Biochemist: The target is the RNA-binding protein PAB1135 from Pyrococcus abyssi: MAGKLQAHNIRIRTFIHATEDPEKVLEALETLFPEEISPKDVEFEVIETEGYFGNPILVVDAEIKHSRNIRKFLENLRGLLSKEDRKYLWEHAEEKVDETGTFYIRFDKQKAYLGEVKVSEGEDVIHVRIKVKAFPMKKEAVVKAVREWLEGED

The starting design is a 65-residue minibinder: MSEEVEEALRRAREKGRRILVSILEELEEKAEEMRRSGDDKKDDKQLQFIEKVIEVFLKSLNEKQ

Predicted complex (target, then binder):
């Protein structure tokens, strides 16, 4: 329990804009996935949508639902976070957990393309949404679980 | 193009680009679905964009041999 974060699922989402190199976006997404998770165990979806001016955008969505793979993803992600980013997420955990118990992290997409995992509050990001399991299922318990996970050792 | 896509998927699997394989399969399925649904002019821009992304991935796989 201590230092482990349990979740119902993890959703990873990013966008391919018409002005972007699709290969770079895919490489950025790949930076977040440990090799230990088989892609056949990840549910990928592509959703077409439009930007504000009607320009086409592709949403790339990945969902991890099996508890073993959720554990692998979260342990890998924690190991990729710098001490600075762990502190930042710890300090802002209350605002990054919503009323449903979902913990939200955004990562710099360009730095992810370069192989670096860096928390970002900018526009060009990869979204990670972790639907946390906690008892009781209340925001306070979820925030506590997230903070304990961020304090845990790799 | 079905043959070309099949060959690209085979090459991607050999290179261990498994996430690319999954995304390319989703893109091709979506493109086929949009082609089958026909003449919605709104969908033409989206289909063209999907086809361009597929082309970029296919070209990348062929060049990295």
């Amino acid at each position: 329990m201590a230092g482990k974060l349990q979740a119902h699922n993890i959703r990873i989402r990013t966008f391919i804009h018409a002005t972007e190199d699709p290969e770079k976006v895919l490489e950025a997404l790949e930076t977040l996935f440990p090799e230990e998770i088989s892609p056949k165990d990840v549910e990928f979806e592509v959703i077409e949508t439009e930007g504000y001016f009607g320009n086409p955008i592709l949403v790339v969505d990945a969902e991890i639902k099996h508890s073993r793979n959720i554990r692998k993803f979260l342990e890998n992600l924690r190991g990729l976070l710098s001490k600075e980013d762990r502190k930042y997420l710890w300090e802002h955990a209350e605002e990054k957990v919503d009323e449903t118990g979902t913990f939200y992290i955004r990562f710099d997409k360009q730095k992810a393309y370069l192989g670096e995992v860096k928390v970002s509050e900018g526009e060009d990001v990869i979204h990670v949404r972790i639907k946390v399991k906690a008892f009781p299922m209340k925001k306070e318990a979820v925030v506590k679980a997230v903070r304990e996970w961020l304090e845990g050792e790799d | 193009m079905s043959e070309e896509v099949e060959e690209a998927l085979r090459r991607a699997r050999e290179k261990g680009r498994r996430i690319l394989v999954s995304i390319l399969e989703e893109l091709e399925e979506k493109a086929e679905e949009m082609r089958r649904s026909g003449d919605d002019k709104k969908d033409d821009k989206q289909l063209q964009f999907i086809e361009k992304v597929i082309e970029v991935f296919l070209k990348s796989l062929n060049e990295k041999q």

How does it sit?

Structural biologist: All structures and outcomes here are computed, not measured. The binder's second helix lays Ile19 and Ile23 against target Phe44, while its third sets Phe49 and Ile50 against target Leu58. Binder Arg17 and Lys30 form salt bridges with target Glu30 and Glu48, respectively.

Biochemist: Does mutating the binder's serine 22 to phenylalanine and glutamine 48 to arginine gain or lose affinity?

Structural biologist: Ser22 touches target Phe44; Gln48 has no steady partner. The mutant loses predicted affinity. The new ring reaches target Pro39 and Lys40 too, so contacts don't explain the loss. Our template, the best design so far, changes only when a mutant beats it.

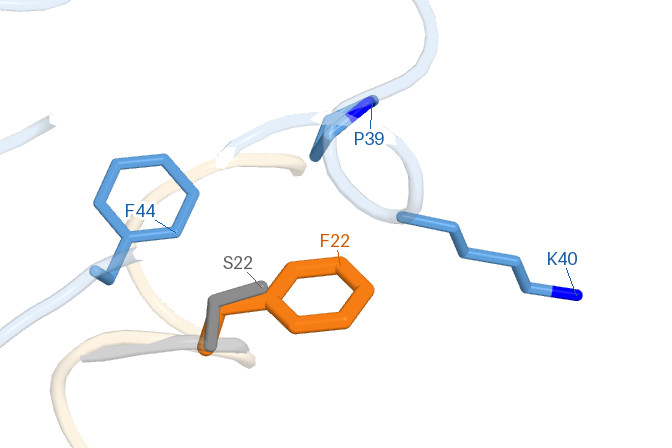
Serine 22 to phenylalanine (old side chain gray, new orange) beside target Pro39, Lys40 and Phe44 (blue). Throughout, dashed lines are the polar contacts of just the one model drawn; the description keeps to bonds found in a majority of the models.

Biochemist: How would the binder fare with methionine 1 to proline, leucine 9 to methionine, leucine 20 to valine and phenylalanine 57 to valine?

Structural biologist: Only Leu20 and Phe57 make steady contact, sharing target Leu26. Likely far worse, with no reliable placement. Shrinking both may remove too much hydrophobic surface.

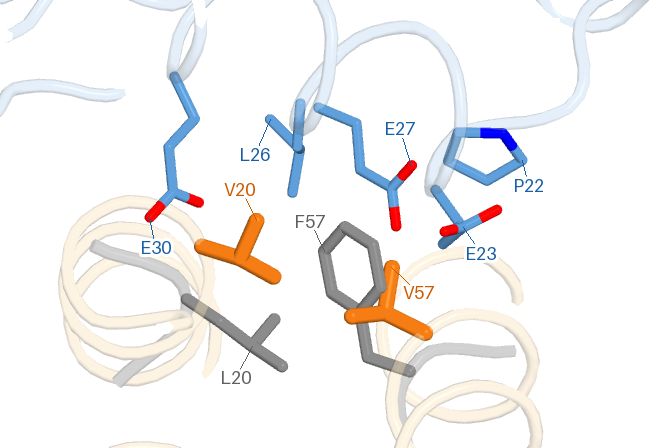
Phenylalanine 57 and leucine 20 to valine, near target Pro22, Glu23 and Leu26.

Biochemist: Do isoleucine 19 to tyrosine and isoleucine 23 to lysine improve, impair or maintain binding?

Structural biologist: These isoleucines cover target Phe33, Phe44 and Val60. The pair likely impairs binding severely. The binder repositions, both new residues meeting target Ala18 and Leu58. Perhaps the original greasy patch cannot accommodate a charge or a bulky polar ring.

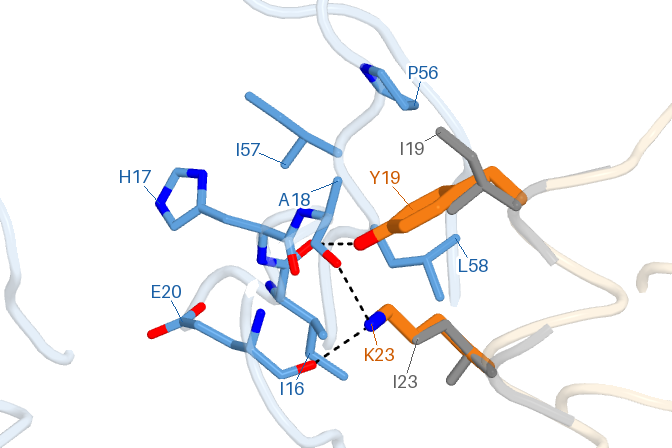
Isoleucine 19 to tyrosine and isoleucine 23 to lysine, near target Ile16, Ala18 and Leu58.

Biochemist: How would binding shift with arginine 17 to histidine, glutamate 26 to isoleucine, lysine 42 to glutamate and serine 60 to alanine?

Structural biologist: Arg17 pairs with target Glu30, Glu26 touches target Phe44 and Val46, and Ser60 hydrogen-bonds to target Glu23. It would probably not shift, so the template stays. Ile26 keeps the packing, both polar links fade, and Glu42 nears the like-charged target Glu50. Those links may be dispensable, or offset by new backbone hydrogen bonds.

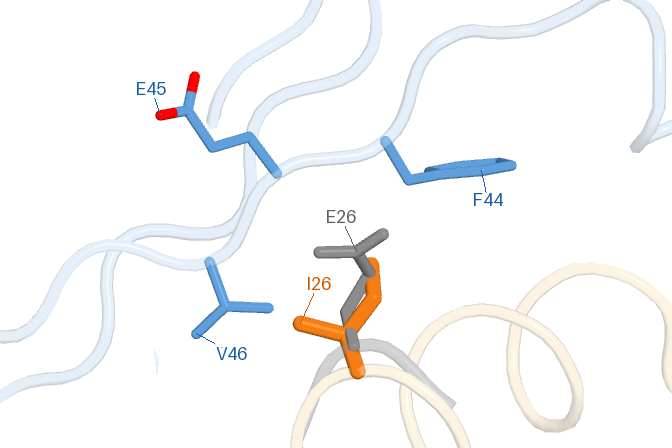
Glutamate 26 to isoleucine, beside target Phe44, Glu45 and Val46.

Biochemist: Imagine arginine 17 to histidine, leucine 20 to valine, serine 22 to phenylalanine and valine 56 to alanine. How does affinity compare?

Structural biologist: The originals contact target Glu30, Leu26, Phe44 and Pro22, respectively. Predicted affinity is higher, making this the template. Phe22 adds target Pro39 and Lys40, Val20 and Ala56 keep their partners, and binder Arg18 takes over the salt bridge. Phe22 also appears in a losing mutant, so the combination may be what matters.

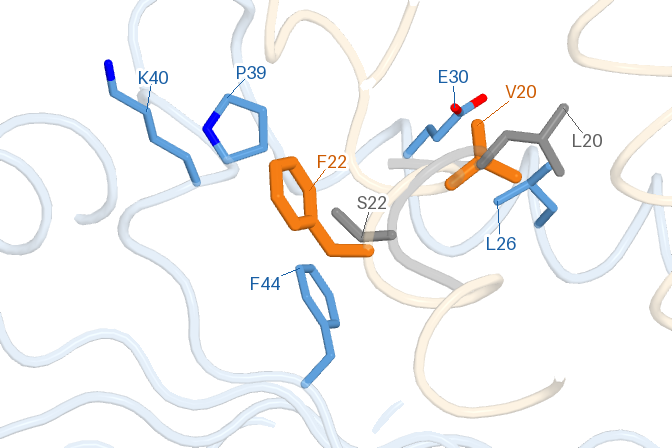
Serine 22 to phenylalanine and leucine 20 to valine, near target Leu26, Pro39 and Phe44.

Biochemist: Tell me plainly: do valine 20 to histidine, phenylalanine 22 to histidine, lysine 30 to phenylalanine and phenylalanine 57 to methionine help or harm?

Structural biologist: Val20 and Phe57 touch target Leu26, Phe22 covers target Phe44, and Lys30 pairs with target Glu48. They harm predicted binding greatly. No convincing arrangement emerges, possibly because packing and a salt bridge suffer together.

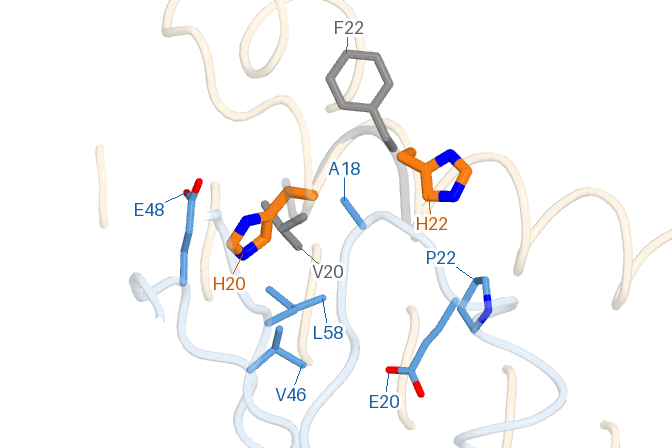
Phenylalanine 22 and valine 20 to histidine, with target Ala18, Pro22 and Val46.

Biochemist: Is affinity gained or lost with glycine 16 to valine, lysine 30 to isoleucine, glutamine 46 to lysine and isoleucine 50 to leucine?

Structural biologist: Gly16 lacks a partner, Lys30 and Gln46 meet target Glu48, and Ile50 touches target Leu58. Expected affinity drops sharply, and the placement becomes uncertain. Losing the lysine's salt bridge is one suspect among several.

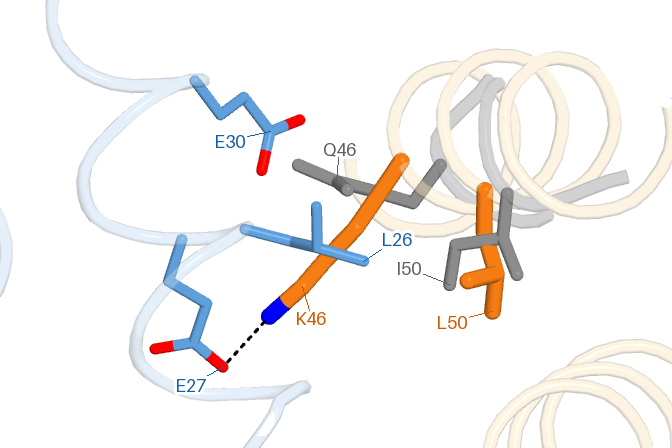
Glutamine 46 to lysine and isoleucine 50 to leucine, with target Leu26, Glu27 and Glu30.

Biochemist: Were the binder to carry isoleucine 23 to tryptophan and leucine 27 to phenylalanine, how would it fare?

Structural biologist: The originals rest on target Phe44, Val60 and Val46. Likely much worse, without a dependable binding mode. Large rings may hold the helix away from those strands.

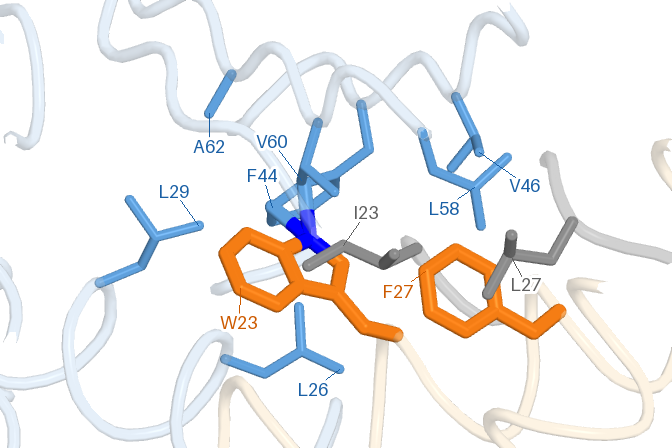
Isoleucine 23 to tryptophan and leucine 27 to phenylalanine, near target Phe44, Val46 and Val60.

Biochemist: What's your estimate for lysine 30 to phenylalanine with isoleucine 50 to glutamate?

Structural biologist: Their current partners are target Glu48 and Leu58. This likely impairs binding badly, leaving no trustworthy pose. It removes a salt bridge and puts charge at a hydrophobic contact; either could be costly.

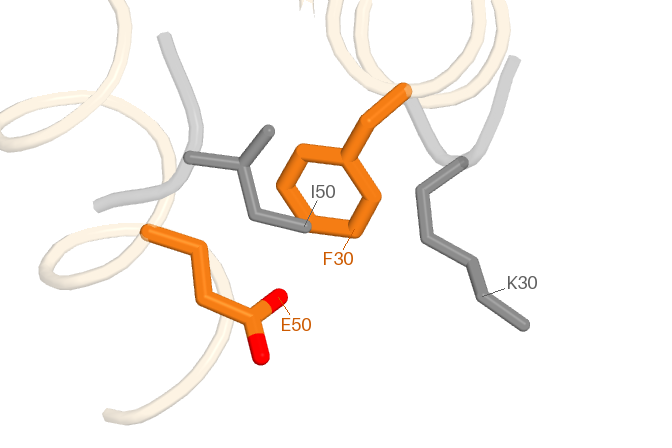
Lysine 30 to phenylalanine and isoleucine 50 to glutamate, with the template overlaid on the mutant's pose.

Biochemist: How would binding respond to glycine 16 to phenylalanine and lysine 30 to arginine?

Structural biologist: Gly16 sits in a loop without steady contact; Lys30 pairs with target Glu48. It would likely weaken. Arg30 keeps the bridge and Phe16 reaches the target helix around Leu26, but binder Ile19 loses target Leu29 and Phe33. The new contact may displace better packing.

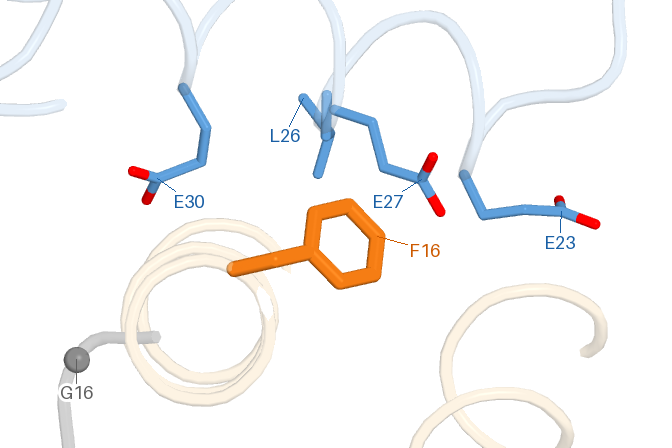
Glycine 16 to phenylalanine, beside target Glu23, Leu26, Glu27 and Glu30.

Biochemist: Picture histidine 17 to leucine, isoleucine 23 to leucine, phenylalanine 49 to tyrosine and isoleucine 50 to leucine. How does affinity compare?

Structural biologist: His17 grazes target Pro39, Ile23 touches target Phe44 and Val60, and Phe49 and Ile50 share target Leu58. Computed affinity is far lower. The binder slides, taking Leu23 to target Leu26, while Tyr49 loses most of the old ring's partners. Exact shape seems to matter, even among similar residues.

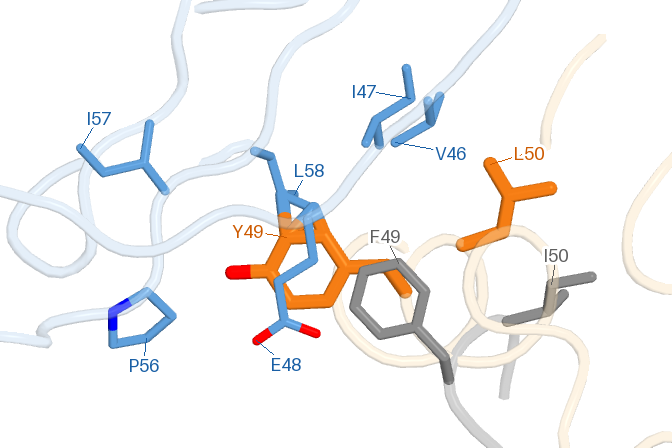
Phenylalanine 49 to tyrosine and isoleucine 50 to leucine, near target Val46, Glu48 and Leu58.

Biochemist: Do glutamate 26 to isoleucine, aspartate 39 to valine, lysine 45 to glutamate and phenylalanine 49 to histidine help or harm?

Structural biologist: Glu26 lies along target Phe44 to Val46, and Phe49 against target Ile16 to Ala18 and Pro56 to Leu58; the others hardly engage. Neither, by prediction, so the template stays. Ile26 and His49 keep most contacts, suggesting that a smaller ring can serve at 49.

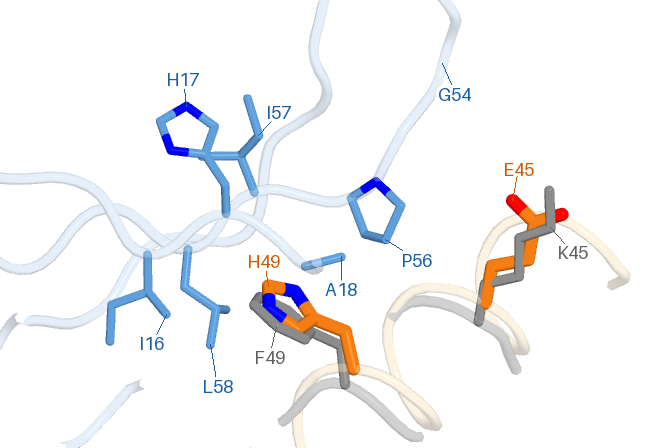
Phenylalanine 49 to histidine and lysine 45 to glutamate, near target Ala18, Gly54 and Pro56.

Biochemist: Does glycine 16 to methionine with lysine 64 to threonine gain or lose affinity?

Structural biologist: Gly16 has no partner, while Lys64 bridges to target Glu27 and Glu30. The predicted loss is large. Those bridges vanish, Met16 meets target Leu26, and binder Ile19 again leaves target Phe33. A bulkier loop and lost charge pairing may compound each other.

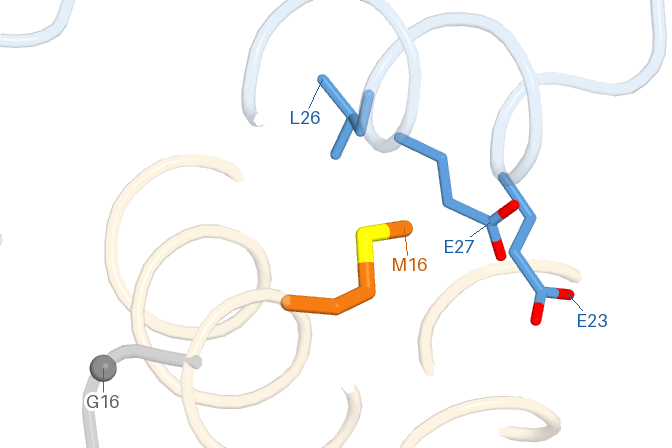
Glycine 16 to methionine, beside target Glu23, Leu26 and Glu27.

Biochemist: How would valine 20 to isoleucine with phenylalanine 22 to glutamate fare?

Structural biologist: Val20 touches target Leu26; Phe22 covers target Pro39, Lys40 and Phe44. Likely slightly better, and it becomes the template. Ile20 adds target Glu27 and Glu30, the latter hydrogen-bonding to binder His17 and the backbone at 19 and 20. Glu22 retains target Pro39 and Phe44. The extra contacts may outweigh losing the ring.

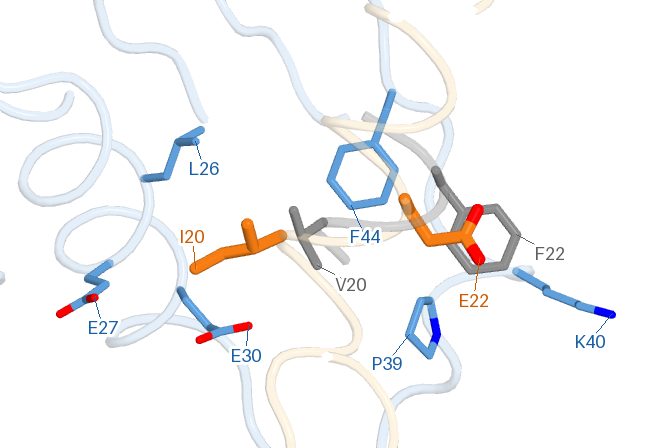
Phenylalanine 22 to glutamate and valine 20 to isoleucine, near target Leu26, Glu30 and Phe44.

Biochemist: Would arginine 18 to glutamine and isoleucine 23 to leucine improve, impair or maintain binding?

Structural biologist: Arg18 touches target Pro39; Ile23 spans target Leu26, Phe44 and Val60. They likely impair it greatly. Gln18 keeps its contact, but Leu23 retains only Val60. Isoleucine's branching may fit better, though losing positive charge near an acidic surface could also matter.

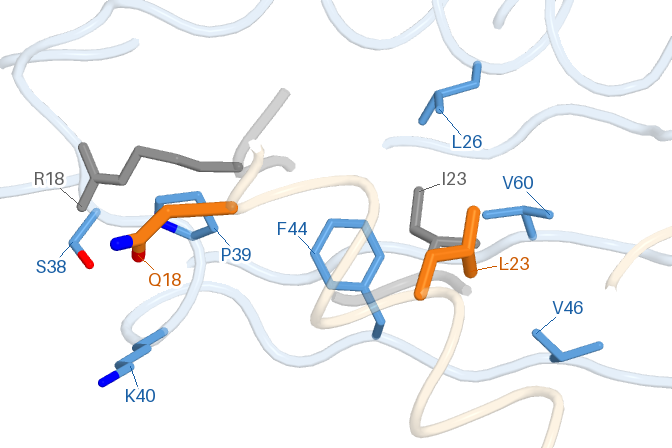
Isoleucine 23 to leucine and arginine 18 to glutamine, near target Pro39, Phe44 and Val60.

Biochemist: How would binding shift with methionine 34 to lysine and lysine 52 to serine?

Structural biologist: Met34 leans on target Glu48; Lys52 brushes target Ala18 and Pro22. It would probably strengthen slightly, and both mutations are kept. Ser52 has no steady partner, while Lys34 forms a salt bridge with Glu48, a plausible source of the gain.

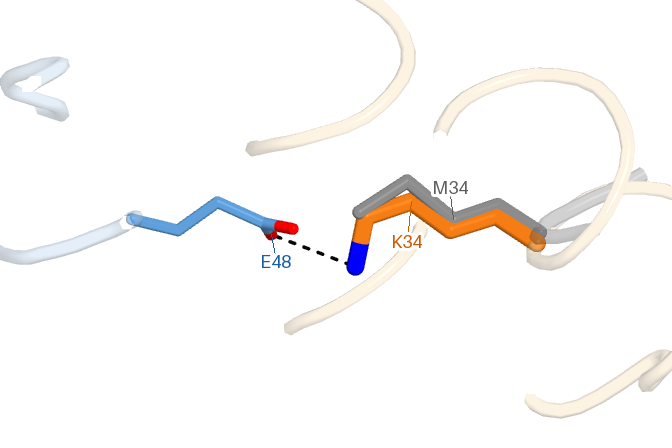
Methionine 34 to lysine, beside target Glu48.

Biochemist: Which design comes out best?

Structural biologist: That mutant, predicted to bind far better than the start, with moderate confidence in its interface. It carries His17, Ile20, Glu22, Lys34, Ser52 and Ala56: MSEEVEEALRRAREKGHRIIVEILEELEEKAEEKRRSGDDKKDDKQLQFIESVIEAFLKSLNEKQ

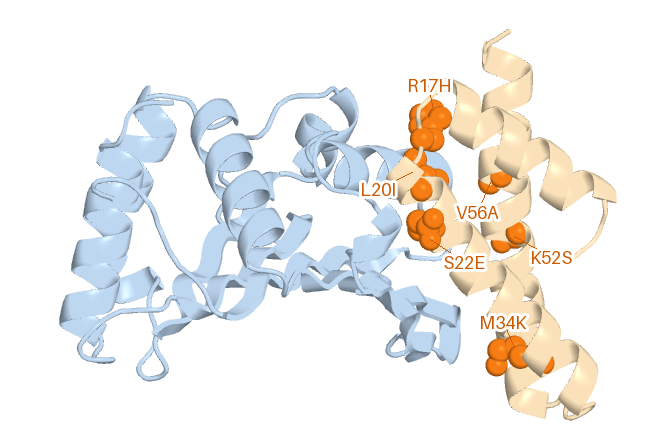
The final complex, with the target pale blue, the binder pale orange and side chains that differ from the start as orange spheres.

Biochemist: So what does this target want?

Structural biologist: Mutations come in groups here, so individual roles are inferred. The predictions favor branched hydrophobic residues at binder positions 19, 20, 23, 27 and 50, covering target Leu26, Phe33, Phe44, Val46 and Leu58, plus a compact ring at 49. Around these, they favor lysines at 30 and 34 facing target Glu48, another at 64 facing target Glu27, and backbone hydrogen bonds to target Glu30. Binder positions 22 and 26 look more tolerant. They argue against enlarging binder Gly16, replacing Ile23 even with leucine, stripping those lysines of charge, or pushing charges and large rings into the hydrophobic center.